The target is glutamate 5-kinase, or possibly one domain of it: MGMREELQAELSEAFDDPDGLADTVKPVAGSRTVKGGYDPEIGGTVPASTFHYAGRGVFGSYLAKEIDGSRIQTEDVKLLVLQNELLEGQAGAVTDVPAAPKIGDQVSGYRVLNVSEDPARATWTLQLRK

The starting design is a 70-residue minibinder: MSDSNEELKEKIIKYMKKLREEGKDKRIAALFYLILAQFFDDYDEAISALREVFDLSREEIEEIIKEFFR

A model of the two together, with the target as the first chain:
Amino acid sequence: MGMREELQAELSEAFDDPDGLADTVKPVAGSRTVKGGYDPEIGGTVPASTFHYAGRGVFGSYLAKEIDGSRIQTEDVKLLVLQNELLEGQAGAVTDVPAAPKIGDQVSGYRVLNVSEDPARATWTLQLRK
Amino acid sequence: MSDSNEELKEKIIKYMKKLREEGKDKRIAALFYLILAQFFDDYDEAISALREVFDLSREEIEEIIKEFFR
């Protein structure tokens, strides 16, 4: 088992553990509008669509040191999710295909302003704003 | 300091003590802590706390960090 998988397993266990982080973990639902238009590969027009994903994660605030009043504001929300648990589909009907969040997505009623990952690519950290 | 961040920090420290008592790999336990510490410490503070919490030498932390960043 590699470092990524071991780290994801430990975080998932902590997310499940009532004596760990279970009471801080919340459901997460995301979506992205994909504009329609002309697709030269097909030689035709495709309609607009909505791409959905869901999982669970930990919501928190930014540290005082991180808030600069410009890029990161006091009302911004930090969301941590496991990459192997954020899956394509709507809540209750996800597939086994991991989904990568992107800037501009809607997540749990917020707009995604930034997406980062830890160096082992075990987690996503999202910057969220209403 | 927000009350929710202090409660989260206390839960993470308790959980890390559990991982060390269970004999979990110290590299994985340290990385687990670093990822979660983003909610209550900046990076330099997280490194300092990691050395204290896990009783790791500076050299051990540097090795873990290098492997984590590749």
């Amino acid at each position: 088992m590699g470092m990524r998988e071991e780290l994801q397993a430990e975080l998932s266990e902590a997310f499940d553990d009532p004596d760990g982080l279970a009471d801080t973990v919340k459901p997460v639902a995301g979506s992205r509008t994909v504009k329609g238009g002309y697709d030269p590969e097909i030689g035709g027009t495709v309609p607009a669509s909505t791409f959905h994903y869901a999982g669970r994660g930990v919501f928190g605030s930014y540290l005082a040191k991180e808030i600069d009043g410009s890029r990161i504001q006091t009302e911004d929300v930090k969301l941590l999710v496991l990459q192997n648990e954020l899956l394509e589909g709507q809540a209750g009907a996800v597939t086994d295909v991991p989904a990568a969040p992107k800037i501009g997505d809607q997540v749990s009623g917020y707009r995604v302003l930034n997406v980062s990952e830890d160096p082992a690519r075990a987690t996503w950290t999202l910057q969220l704003r209403k | 300091m927000s009350d929710s961040n202090e409660e989260l920090k206390e839960k993470i420290i308790k959980y890390m003590k559990k991982l060390r008592e269970e004999g979990k790999d110290k590299r994985i336990a340290a990385l687990f802590y670093l990822i979660l510490a983003q909610f209550f410490d900046d990076y330099d503070e997280a490194i300092s706390a990691l050395r204290e919490v896990f009783d790791l030498s500076r050299e051990e932390i540097e090795e873990i960090i290098k492997e984590f960043f590749r």

The site spans a helical stretch of the target bearing L7, E10, L11 and A14, a loop around D17 and D19, strands bearing V58, K78, L80 and T125, and another loop around P119. The binder meets it mainly with its first two helices. All structures and binding outcomes here are computed, and none has been measured.

Every edit is to the binder. Each design is built on the running best and compared with it, and edits carry forward only where a new running best is declared.

Could you help me understand how L36I/Q38L/F68Y affects recognition of the target? Recognition is predicted to suffer. On helix 2, Q38 hydrogen-bonds to target T125 and the backbone of K78, which leucine's side chain cannot do. I36 keeps target L11 but loses L21, and Y68 on helix 4 keeps P119 but loses D118 and A120. Any of these losses could contribute.

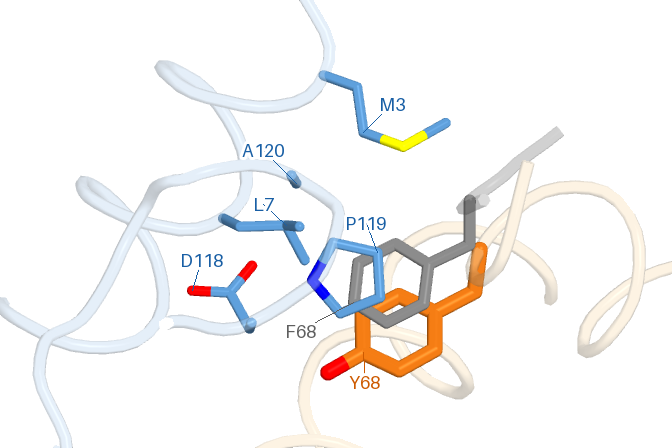
F68Y near target D118, P119 and A120, with the old side chain gray, the new one orange and target residues blue. Here and below, any dashes link polar atoms that lie close in one sampled model; the text goes by what most predictions agree on, which may be fewer bonds.

Does K11Q/I12L/F39E tend to improve or spoil binding? It is predicted to spoil it badly. F39, on helix 2, lies against target V58, G60, K78 and L80. Glutamate offers only a salt bridge to K78, probably a poor trade on this largely nonpolar patch. On helix 1, Q11 loses the salt bridge to target D23, while L12 settles against L21.

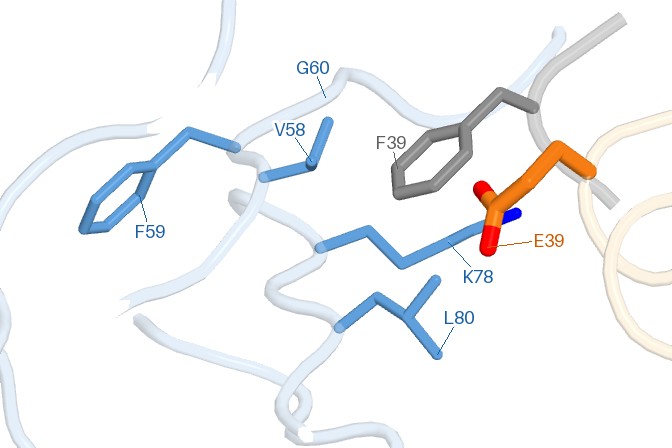
F39E near target V58, G60, K78 and L80.

If Y15A/F39I/F68W were made, would you call the binder stronger or weaker? Weaker, by prediction. Alanine gives up the contacts that Y15, on helix 1, makes with target A14, D17 and G20. I39 reaches only V58 and L80, and W68 trades target D118 for M3. The two smaller side chains plausibly leave too much surface uncovered.

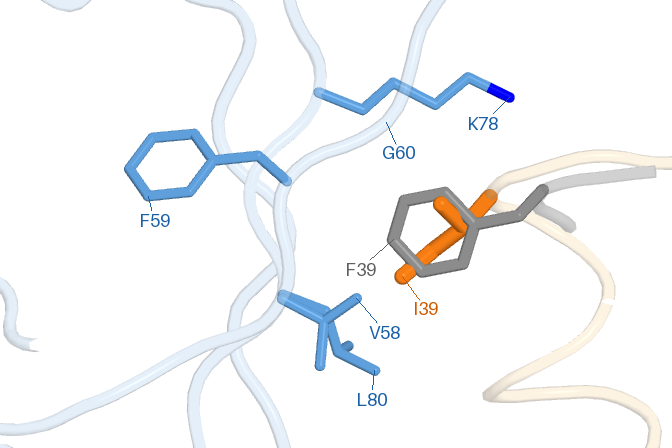
F39I near target V58, G60, K78 and L80.

What does L8W/E45R do to recognition? Predicted recognition looks essentially the same. On helix 1, L8 only grazes target L21 and T24, whereas tryptophan rests against both and reaches V58. Position 45, on helix 3, has no lasting target contact either way. The extra contact brings no evident gain, so the starting design remains the running best.

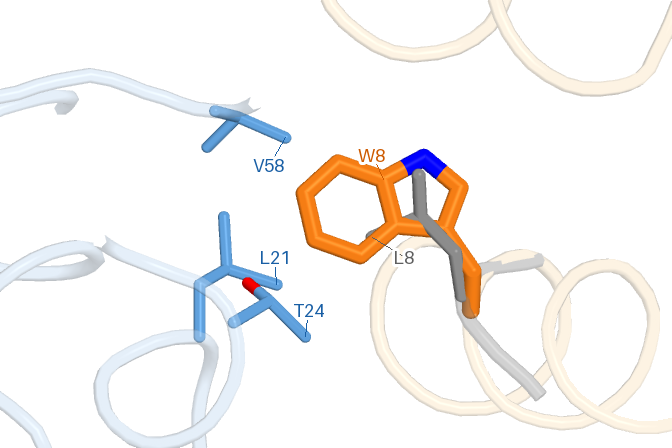
L8W near target L21, T24 and V58.

Would you tell me whether Y15N/F39M helps or harms binding? It is expected to harm it. N15 merely brushes target D17. M39 still reaches V58, K78 and L80, exchanging G60 for F59, but a flexible chain may fill this patch less well than a flat ring. Both edits remove aromatic residues, so their effects cannot be separated.

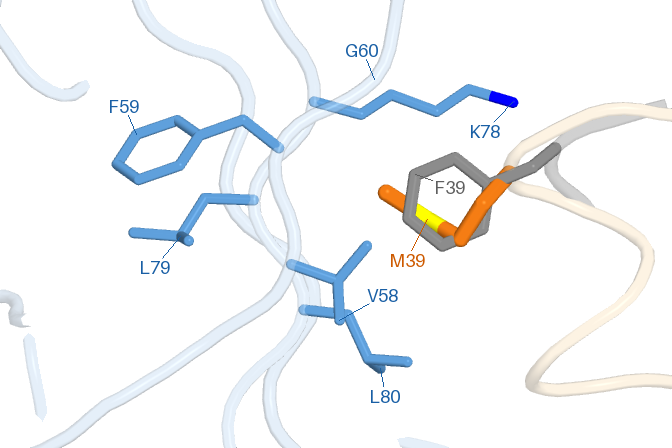
F39M near target V58, F59, K78 and L80.

Would K11R/F32P give a stronger or weaker binder? Neither; the prediction is comparable to before. R11 keeps the salt bridge to target D23 and adds hydrogen bonds to the backbone of P18 and G20. P32 retains target E10 and L11 but loses A14. Proline usually disturbs a helix, so gains and losses may be cancelling.

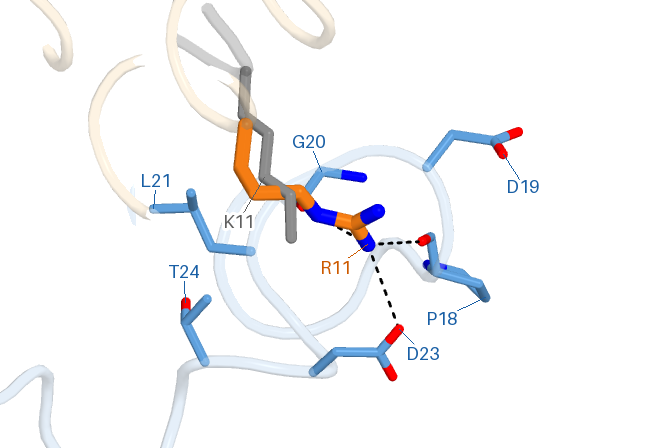
K11R near target P18, G20 and D23.

I wonder how K18I/F39M/E67D affects recognition? It suffers in the model. Isoleucine removes the salt bridge between helix 1 and target D17. M39 now touches K78, L79 and L80, leaving V58 and G60, and D67 loses a faint contact with target M3. The lost charge pair and the lost ring are both plausible causes.

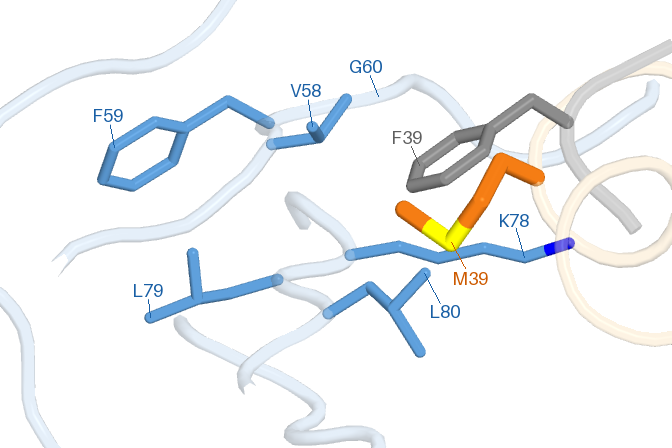
F39M near target V58, K78, L79 and L80.

Is L8H/Q38W likely to improve or spoil binding? Predicted binding is much worse. H8 rests against target T24. W38 lies against target D118 and P119, abandoning glutamine's hydrogen bonds to K78 and T125. Binder I35 and L36 also lose target L80 and L21 respectively, suggesting that the bulky ring disturbs the seating of helix 2.

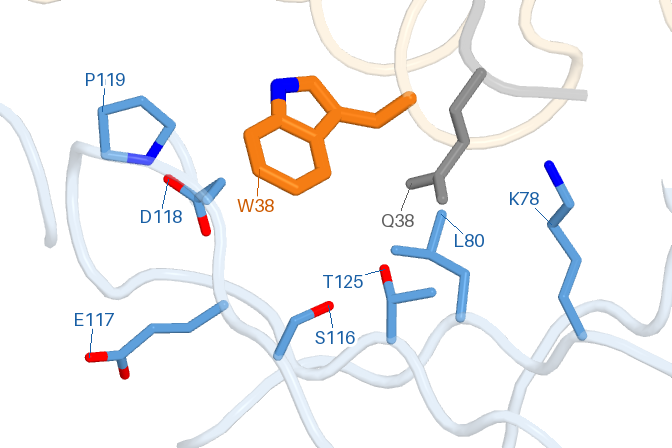
Q38W near target K78, D118, P119 and T125.

With K11R/Q38L, would you expect a stronger or weaker binder? Weaker, according to the prediction. R11 again pairs with target D23 and bonds to the G20 backbone, but L38 makes no lasting contact. Since K11R appeared earlier in a design that held level, suspicion falls on the loss of Q38's hydrogen bonds.

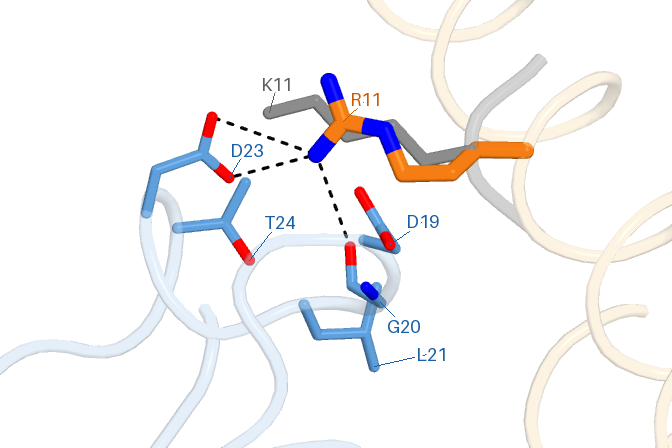
K11R near target D19, G20 and D23.

Can you explain the effect of K11G/L36I on recognition? Recognition is predicted to improve, and this becomes the running best. Glycine gives up the salt bridge to target D23 and only skims D19. I36 touches target L11 and L21, just as leucine does, and binder L19 gains contact with target E10. These contacts do not readily explain the gain, but the D23 salt bridge appears dispensable.

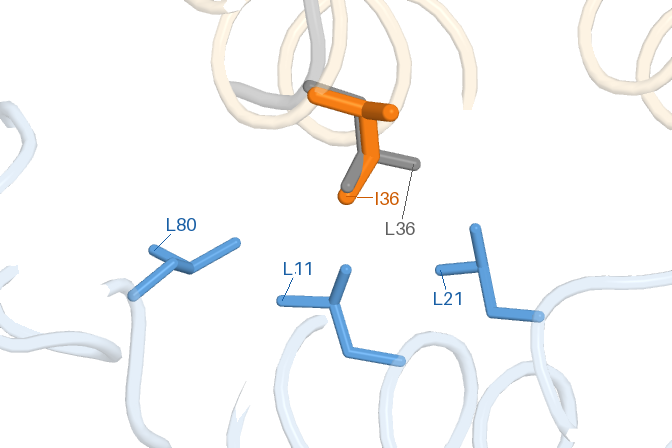
L36I near target L11, L21 and L80.

Does I36L/D41S/E52K tend to help or hurt binding? It hurts greatly in the model, and the binder shifts on the target. The restored L36 loses target L11 and L21, and binder K18 loses its salt bridge to D17. S41, in the loop after helix 2, gains a hydrogen bond to target E66, while position 52 on helix 3 stays out of contact. Leucine reaches its partners in the starting design, so the reversal alone may not explain the shift.

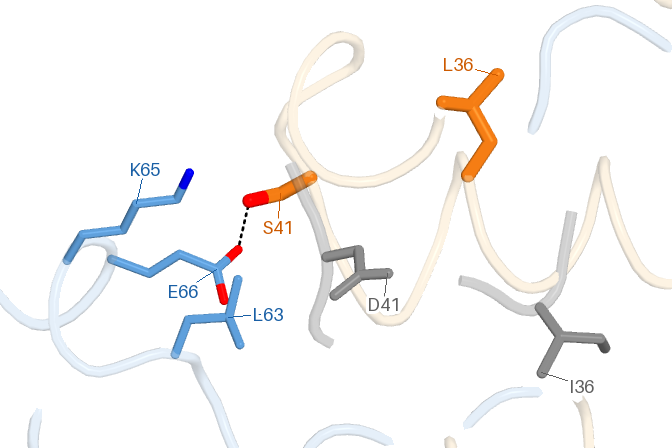
I36L and D41S near target L63, K65 and E66, with the earlier binder superimposed on the new pose.

If R27F/F32I/Q38M were made, would the binder be stronger or weaker? Far weaker, by prediction, and again it moves. F27 loses arginine's contact with target M3, and I32 loses the ring's contacts with E10, L11 and A14. M38 keeps a hydrogen bond involving the backbone at target K78, but none to T125. Losses all along helix 2 probably unseat it.

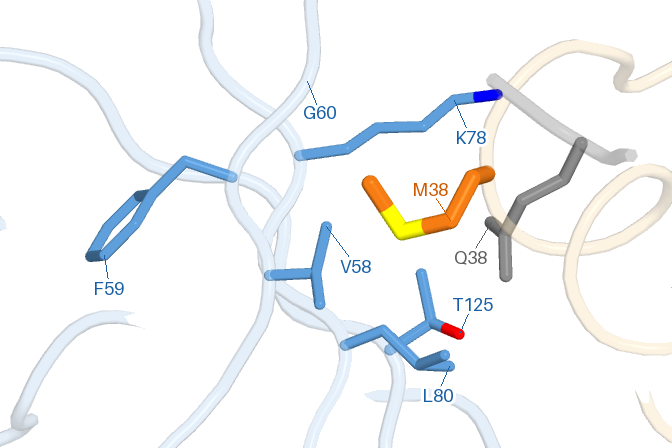
Q38M near target K78, L80 and T125.

How does recognition respond to K24R/F40L? Predicted recognition suffers severely. In the loop before helix 2, R24 keeps the salt bridge to target E10 and adds one to E13. In the loop after it, L40 brushes target L63, as F40 does, and also K78. The binder shifts, and its I12 and L19 lose target L21 and E10. The edited residues' own contacts do not account for the drop.

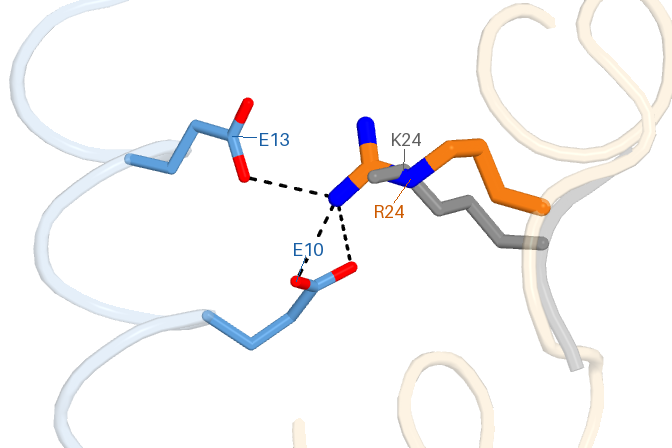
K24R near target E10 and E13, with the earlier binder superimposed on the new pose.

Could you tell me whether S4I/I12A/K14R improves or spoils binding? It is predicted to improve it, giving a new running best. All three edits lie on helix 1. Unlike lysine, R14 reaches the target, hydrogen-bonding to the backbone of D19. A12 eases away from target L21, and position 4 stays out of contact. Binder L8 now rests against target T24 and V58, and Y15 bonds to E13. Less bulk and a longer reach may together seat the helix better.

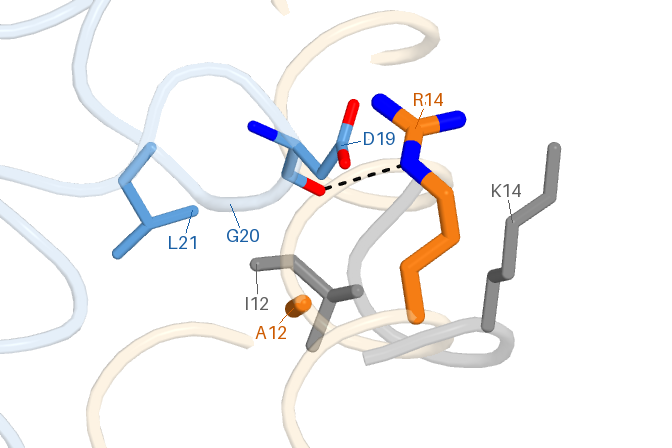
I12A and K14R near target D19, G20 and L21.

Would you call the F32L/D41E design stronger or weaker? The model says weaker. L32 keeps target L11 but exchanges A14 for E10, and E41 only skims L63, as aspartate does. Binder Y15 loses its hydrogen bond to target E13, and R27 loses M3. The ring may suit this spot better, although the level result with K11R/F32P shows it is not always required.

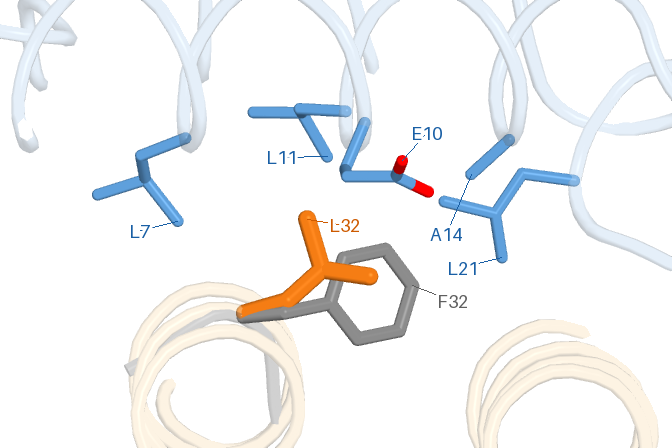
F32L near target E10, L11 and A14.

What effect does L8V/D42I have on recognition? It is predicted to suffer. V8 preserves leucine's contacts with target T24 and V58. In the loop after helix 2, isoleucine cannot replace D42's salt bridge to target K65 and merely grazes L63. That lost charge pair is the likelier cause.

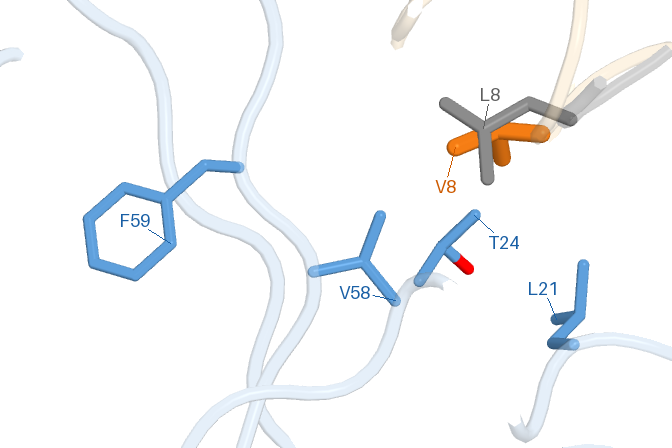
L8V near target T24 and V58.

Does G11R/F68D tend to improve or spoil binding? It spoils it in the prediction. R11 restores the salt bridge to target D23 and bonds to the G20 backbone. D68, however, loses the ring's contacts with target M3 and P119, nonpolar partners ill suited to a charge. Binder Y15 also loses its hydrogen bonds to target E10 and E13, so either edit could contribute.

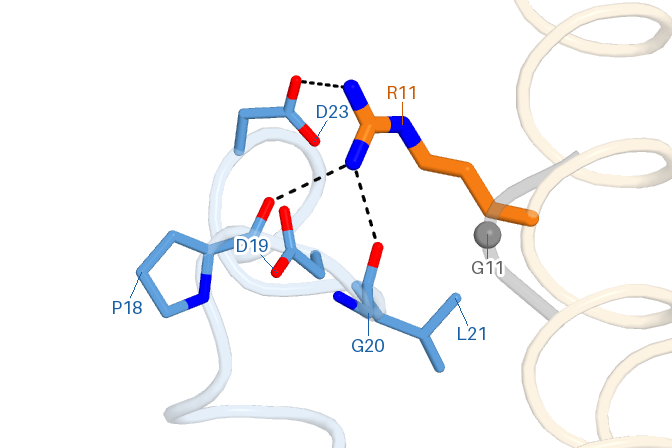
G11R near target G20 and D23.

If K24R/I35N/F40L were made, would the result be stronger or weaker? Much weaker, as modelled. On helix 2, I35 nestles among target L7, L80, D118 and T123, which polar asparagine only brushes. R24 keeps the salt bridge to target E10, and L40 still skims L63. K24R/F40L fares very poorly without I35N too, so the asparagine's share is uncertain.

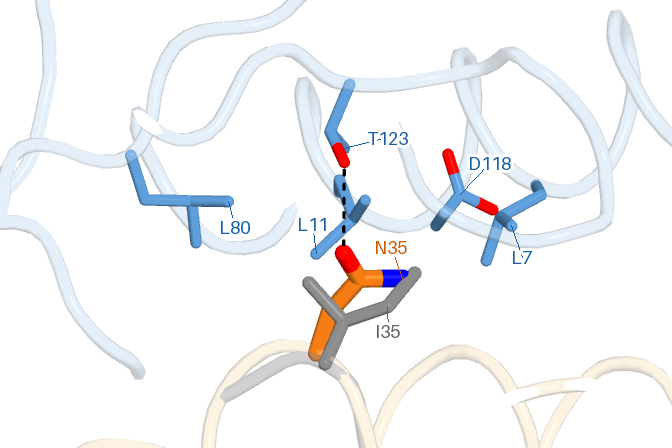
I35N near target L7, L80, D118 and T123.

The best design overall carries S4I/K11G/I12A/K14R/L36I. It is predicted to bind better than the starting design, and its interface is modelled with confidence: MSDINEELKEGAIRYMKKLREEGKDKRIAALFYLIIAQFFDDYDEAISALREVFDLSREEIEEIIKEFFR

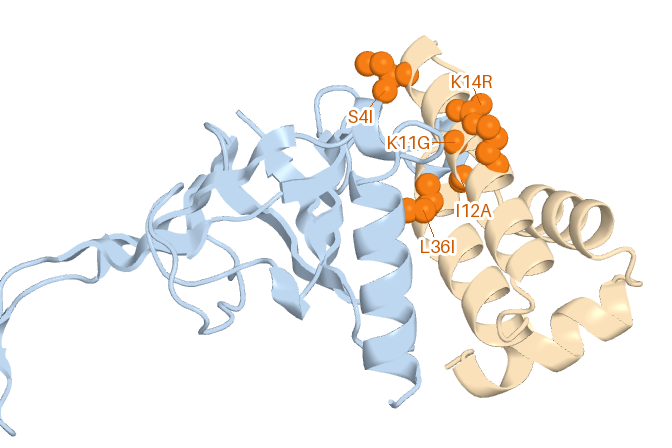
The final complex, with the target pale blue, the binder pale orange and side chains that differ from the start as orange spheres.

What does this target want from a binder? Because edits came in groups, the lessons for individual positions are inferences. The predictions favor a nonpolar face on helix 2, with I28, L31, F32, I35 and I36 covering target M3, L7, L11, A14, L21 and L80. They favor phenylalanine at 39 against target V58 and L80, and at 68 against M3 and P119. At 38 they favor glutamine, which can hydrogen-bond to target K78 and T125.

Around this core, the favored binder pairs K18 with target D17, K24 with E10 and D42 with K65. Its Y15 lies along the target's helix, R14 reaches the D19 backbone, and positions 11 and 12 are small. The predictions argue against putting acidic residues at 39 or 68, making 38 hydrophobic, shrinking Y15, or combining K24R with F40L. An added salt bridge or a larger side chain does not by itself ensure better predicted binding.